Reshaping a minibinder against an A/B barrel protein from Pyrenophora

The surface this binder covers is made of a helical stretch, the loop that follows it and part of the neighboring strands, with charged side chains scattered among greasy ones. It belongs to a stress-response A/B barrel domain-containing protein from Pyrenophora, and the binder is a helical miniprotein of 81 residues.

The target sequence is: MPKIMRLTLFKLPDQELVKSAIEMYNTLAQDAKKDGKQYIKLSQANAAHEDDRNQGYTLMARCIFESLDDMNYYDKEDEAHLKIKSQFKDKATAPPLVLYTDYHGP

The starting binder is: NLDRTVPLPVAERVFREAARDPSVSALADSLRSLEWWDPGPYTARQFLRAFRVIMEADGVPPARARRIVRRARRLLRRELR

Here is the predicted structure of the unmutated complex.
Amino acid sequence: MPKIMRLTLFKLPDQELVKSAIEMYNTLAQDAKKDGKQYIKLSQANAAHEDDRNQGYTLMARCIFESLDDMNYYDKEDEAHLKIKSQFKDKATAPPLVLYTDYHGP
Amino acid sequence: NLDRTVPLPVAERVFREAARDPSVSALADSLRSLEWWDPGPYTARQFLRAFRVIMEADGVPPARARRIVRRARRLLRRELR
Repeated sequence: MPKIMRLTLFKLPDQELVKSAIEMYNTLAQDAKKDGKQYIKLSQANAAHEDDRNQGYTLMARCIFESLDDMNYYDKEDEAHLKIKSQFKDKATAPPLVLYTDYHGP
Repeated sequence: NLDRTVPLPVAERVFREAARDPSVSALADSLRSLEWWDPGPYTARQFLRAFRVIMEADGVPPARARRIVRRARRLLRRELR
């Protein structure tokens, strides 16, 4: 079964919030637990470079999971992710764009 | 049965009723944030976990959050009967 790569793009116009979100995503793989064990293989976020083609997206988060089941747990059950989601709704100008695919990389 | 799905408006109402205190009951609005990010359906168990996380992130003491969750669980079981 291939791993899952997930990209989440945010429209966070406030640069202090972008910095906060980067910190949260960069520690998320350590903080998030499933059955007491780390299960997120990679979690990182970075600010978007300026480019007229950005469409207003300012932050890109990237997560790698071993399976769709782990990604579904991340979305519905994981308390570290729930905490992040509860803090940012009123701070973004649109819902995040979420894409996920099979991942065959390292 | 807490593994049955619950509509968001029902969960919000239950959360407000269980919290009683206006400062905590206002946190029910954060459930809309979760569905805005990741549309349902959510089970009653998932909403109860979300409400606890939201309260603790806002600084509600864990003992108080546990009492509110117990109340919310009873109310949700009533809704699902």

All structures here are models, and every verdict on binding is a prediction drawn from them, not a measurement. Each variant makes one swap in the parent sequence, meaning the best design so far, and is compared with it.

Does P to A at position 41 improve or worsen binding? Neither, as it is predicted to be neutral. This binder loop residue only grazes the target's K76, whether it is proline or alanine. Nearby, the binder's D38 loses its salt bridge to K76 and P39 loses its backbone hydrogen bond to the same lysine, at no apparent cost. The parent stays.

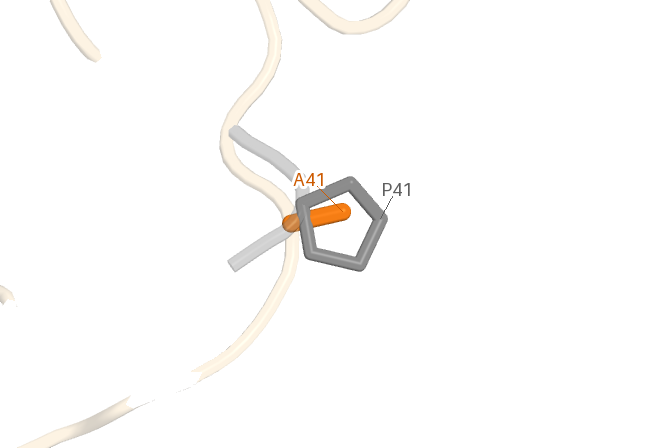
P to A at position 41, with the old side chain in gray and the new one in orange; target residues, blue in these close-ups, are too distant to appear here. The close-ups each come from a single predicted structure, whose polar contacts are dashed; the text counts only contacts that most of the models share.

Would S to N at position 30 bind better or worse than the parent? About the same, the model says. Serine, in the binder's second helix, brushes the target's S86, while the longer asparagine rests against K89 and hydrogen bonds to it. An exposed hydrogen bond may gain little over bonding to water, and the swap is not kept.

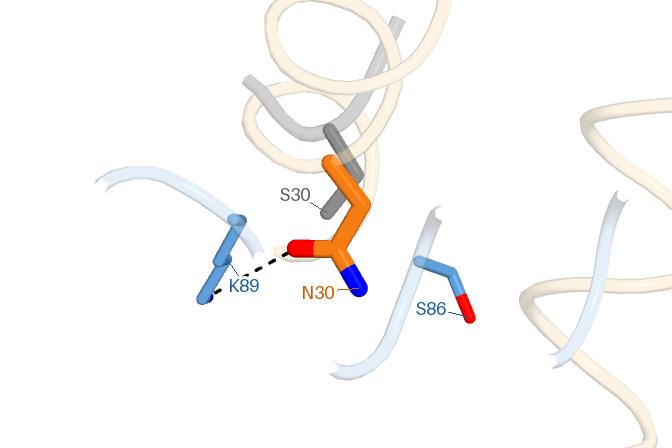
S to N at position 30, with the target's S86 and K89.

Should P to D at position 41 be avoided? Not necessarily, since predicted binding holds steady. The aspartate's backbone hydrogen bonds to the target's K76 while the binder's P39 gives up its own such bond, which looks like an even trade. The binder's W37 also picks up the target's A92, but the parent is unchanged.

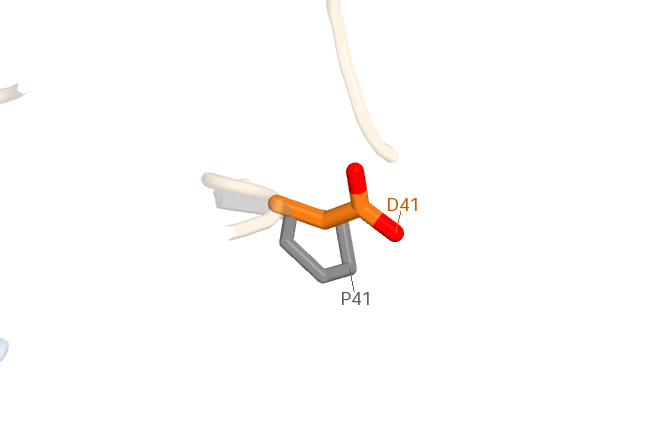
P to D at position 41, with no target residue close enough to draw.

Does R to Q at position 32 help or harm? Neither, really, according to the prediction. Although this position lies in the binder's second helix, neither arginine nor glutamine makes steady contact with the target. That probably explains why removing the charge matters so little, and arginine stays.

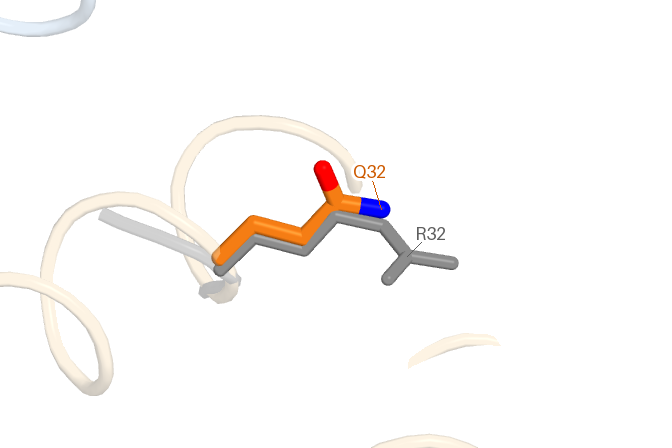
R to Q at position 32, with no target residue in range.

What is the outcome of W to E at position 37? A predicted improvement. The tryptophan, in the binder's second helix, lies against the target's F10, K85, F88 and P96. Glutamate gives up the phenylalanines but keeps K85 and P96, forms a salt bridge with R6 and hydrogen bonds to H81.

Those polar partners seem to outweigh both the lost aromatic packing and the like charge of the target's nearby D75. A site that holds a tryptophan can still suit a charged group if a countercharge is within reach. Elsewhere, the binder's S33 stops packing against the target's K89, and the backbone bond to K76 passes from P39 to P41. This variant becomes the parent.

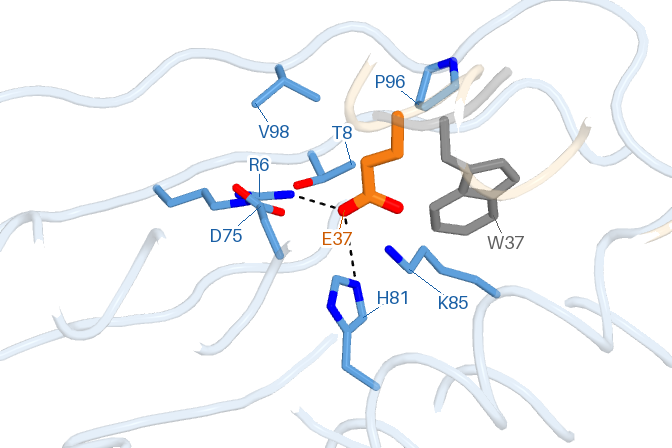
W to E at position 37, among target residues including R6, D75, H81, K85 and P96.

Does L to P at position 34 gain or lose affinity? It is predicted to lose it. Leucine packs from the binder's second helix onto the target's L82, and with proline the model cannot settle on a reliable placement for the binder. Proline lacks the backbone hydrogen a helix needs, so distortion is a plausible cause, though there are no trustworthy new contacts to check. Leucine stays.

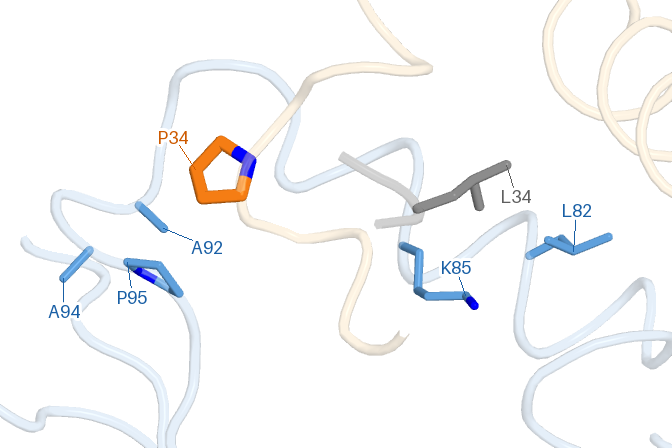
L to P at position 34, overlaid on the parent's pose, with target residues including L82 and K85.

Does A to V at position 50 make binding stronger or weaker? Weaker, in the model. Both residues touch the target's L82 from the binder's third helix, so the contacts do not explain the drop. Valine may be too bulky here, and its branched side chain is less comfortable in a helix. The parent keeps its alanine.

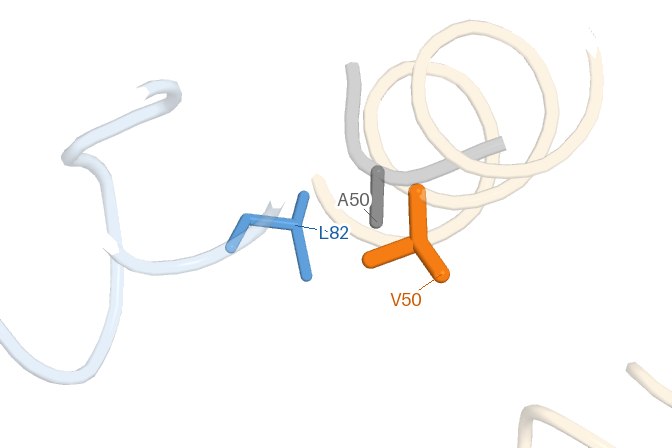
A to V at position 50, beside the target's L82.

Would R to H at position 52 fare better or worse than the parent? Worse, by prediction. Arginine reaches from the binder's third helix to form a salt bridge with the target's E79, whereas the shorter, mostly uncharged histidine makes no lasting contact. Packing shifts elsewhere too, with the binder's R32 and S33 meeting K89, W36 trading A94 for F10, and A50 leaving L82. The missing salt bridge is the simplest explanation, and the swap is dropped.

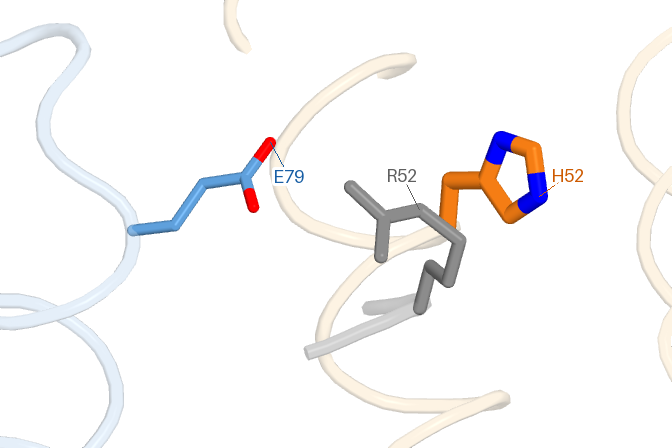
R to H at position 52, with the target's E79.

Is V to A at position 53 a swap to avoid? Yes, predicted binding drops. Valine, in the binder's third helix, sits against the target's E79, L82 and K83, and alanine reaches only E79. Among other shifts, the binder's A50 loses L82 and R49 no longer packs against E79. The smaller side chain probably leaves this patch underfilled, so valine stays.

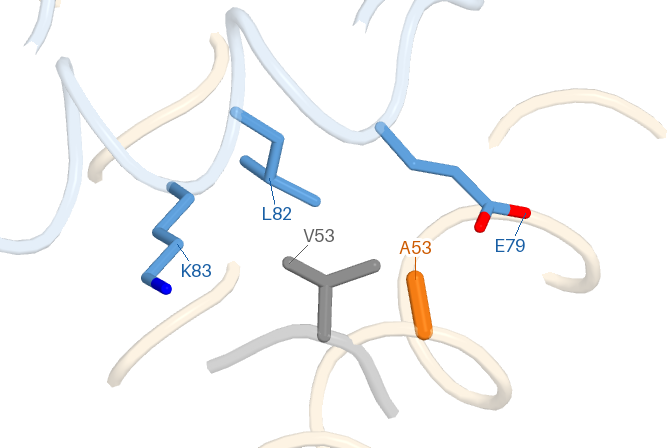
V to A at position 53, facing the target's E79, L82 and K83.

Put plainly, does Y to L at position 42 help or harm? It harms predicted binding. Either residue packs against the target's K76 from the binder's loop, but the neighbors move: E37 loses its packing on K85, and P39 replaces D38 against the target's D75. A flat aromatic ring may cradle the lysine or support the loop better than leucine does, though the contacts do not settle this. Tyrosine is retained.

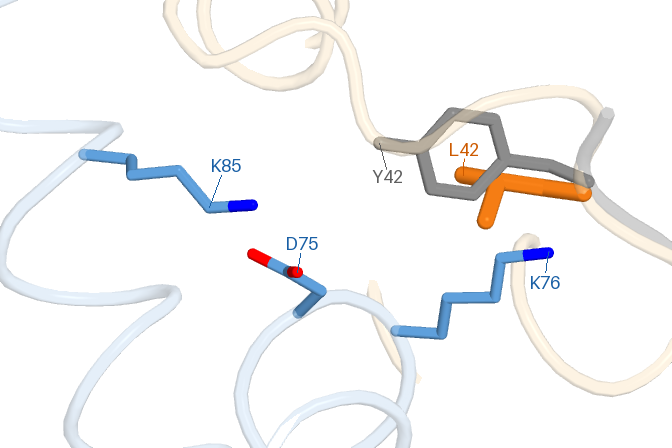
Y to L at position 42, with the target's D75, K76 and K85.

What comes of I to Y at position 54? An improvement in modeled binding. Isoleucine, in the binder's third helix, hardly reaches the target's S86, while tyrosine packs against both S86 and K89. The binder's S30 and S33 also settle against K89, and R49 gains contact with L82 as L34 loses it. The ring seems to fill a gap and give the lysine's long carbon chain a surface to lie on. This variant is the new parent.

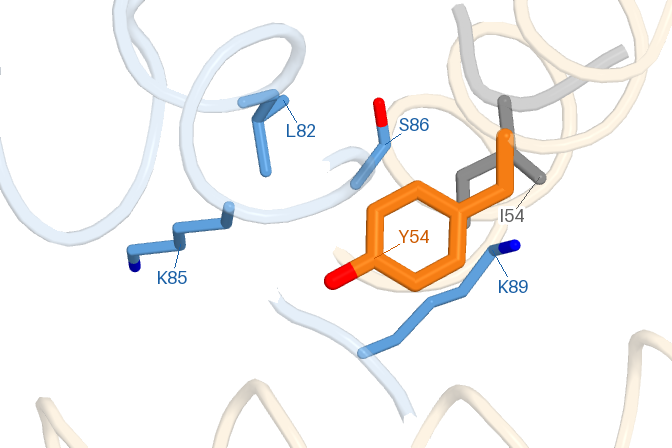
I to Y at position 54, with the target's L82, K85, S86 and K89.

Is affinity gained or lost with Y to R at position 54? Lost, and by a large predicted margin. Arginine still touches the target's S86 but lets go of K89. It replaces a rigid ring with a flexible, positively charged chain near the target's lysines, so repulsion may add to the cost of the lost packing. Tyrosine stays in the parent.

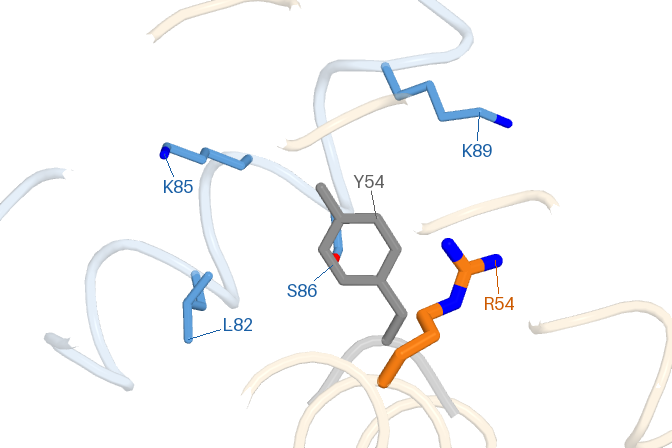
Y to R at position 54, near the target's L82, K85, S86 and K89.

Does V to H at position 53 improve or worsen binding? The model says it worsens it. Histidine hydrogen bonds to the target's E79 and still packs on E79 and L82, but it loses K83, just as alanine did. With a smaller and a larger replacement both falling short, valine's compact, nonpolar shape seems to matter more than an extra hydrogen bond. The swap is set aside.

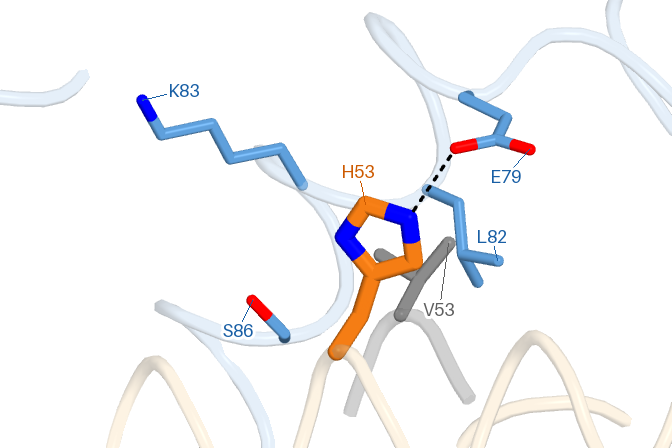
V to H at position 53, with the target's E79, L82, K83 and S86.

Would D to S at position 38 bind better or worse than the parent? Better, by prediction. The aspartate, in the binder's loop, presses against the target's D75 and K76, which brings negative charges close together. Serine gives up K76 but stays against D75, hydrogen bonding to its side chain and backbone as well as to K85. A small neutral hydroxyl can both donate and accept hydrogen bonds, so it likely turns a repulsion into an attraction. This variant takes over as the parent.

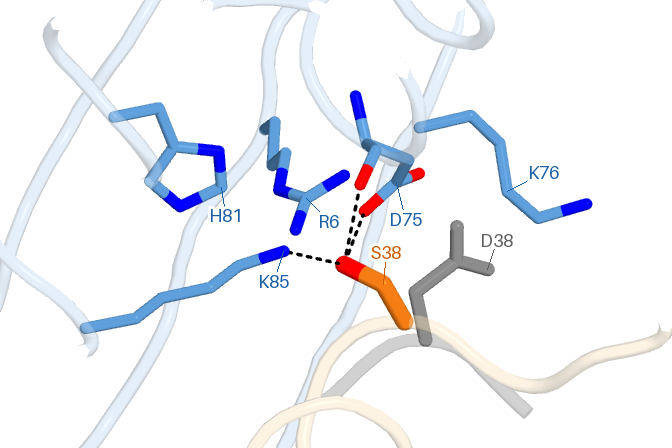
D to S at position 38, among the target's R6, D75, K76, H81 and K85.

Should T to G at position 5 be avoided? Not necessarily, as it is computed to be neutral. The position lies in a loop near the start of the binder, and neither residue has a steady partner on the target. With no evident benefit from removing the side chain, threonine remains.

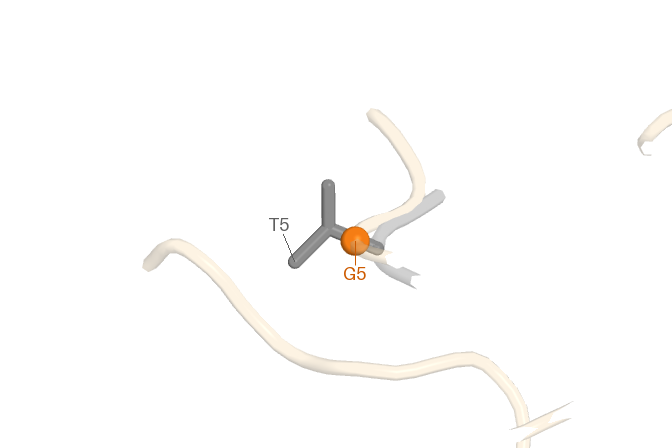
T to G at position 5, with no target residue near enough to show.

Is S to R at position 30 a help or a harm? A harm to predicted binding. In the current parent, serine packs against the target's K89, while arginine hydrogen bonds to S86 instead. The binder's Y54 also loses K89 and picks up L82. Asparagine was tolerated here in the starting design, so the trouble may be arginine's length and positive charge beside the lysine. Serine stays.

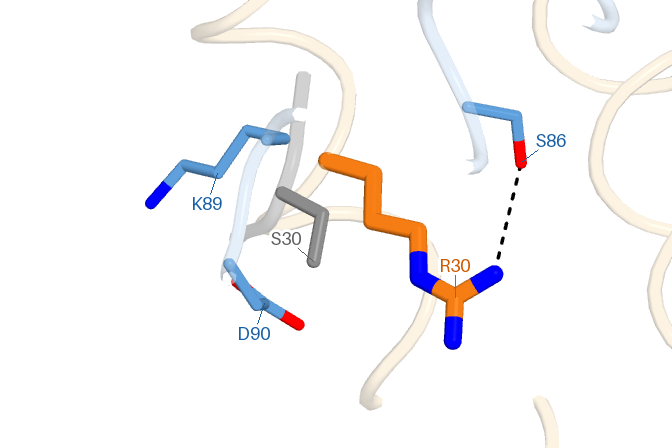
S to R at position 30, with the target's S86, K89 and D90.

What is the effect of Y to P at position 54? A reduction in modeled binding. Proline keeps the target's S86 but not K89, and the binder's R49 loses both its hydrogen bond to the backbone of E77 and its packing on L82, perhaps because the helix is disturbed. Of the residues tried here, only tyrosine packs against K89, and it is kept.

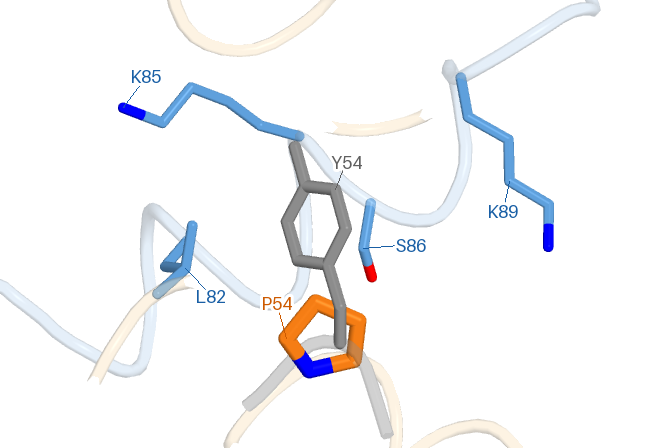
Y to P at position 54, with the target's L82, K85, S86 and K89.

Does E to R at position 17 gain or lose affinity? Neither gain nor loss is predicted. This position is in the binder's first helix, and neither side chain holds a contact with the target. Even a charge reversal seems to go unnoticed here, and the parent stands.

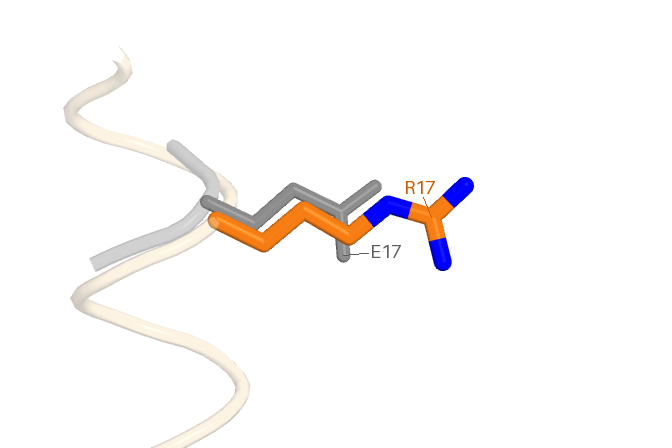
E to R at position 17, with no target residue within drawing distance.

The best design overall carries W to E at position 37, D to S at position 38 and I to Y at position 54. It is predicted to bind far better than the starting design, and its interface is modeled with confidence.

Its sequence is: NLDRTVPLPVAERVFREAARDPSVSALADSLRSLEWESPGPYTARQFLRAFRVYMEADGVPPARARRIVRRARRLLRRELR

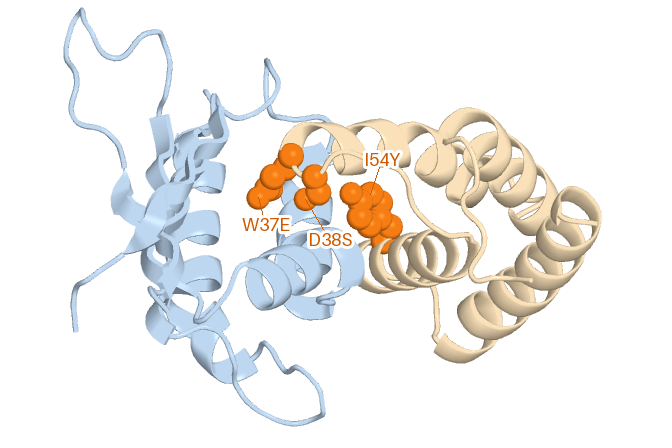
The final complex, with the target in pale blue, the binder in pale orange and the side chains that differ from the start as orange spheres.

The predictions favor a binder that matches this target's charges locally. They prefer glutamate at binder position 37 to meet the target's R6 and H81, a small neutral hydroxyl at 38 for D75 and K85, and arginine at 52 for E79. The binder's Q46 and R49 also engage the target's acidic E77 and E79, and W36 covers the loop from A92 to P96, though these positions were not varied.

For packing, the predictions favor tyrosine at binder position 42 against K76, tyrosine at 54 against S86 and K89, a small alanine at 50 by L82, and a compact valine at 53 across E79, L82 and K83. They disfavor proline at helical positions 34 and 54, arginine at 30 or 54 near the target's K89, and aspartate at 38 beside its D75. The swaps tried at 5, 17, 32 and 41 make little predicted difference.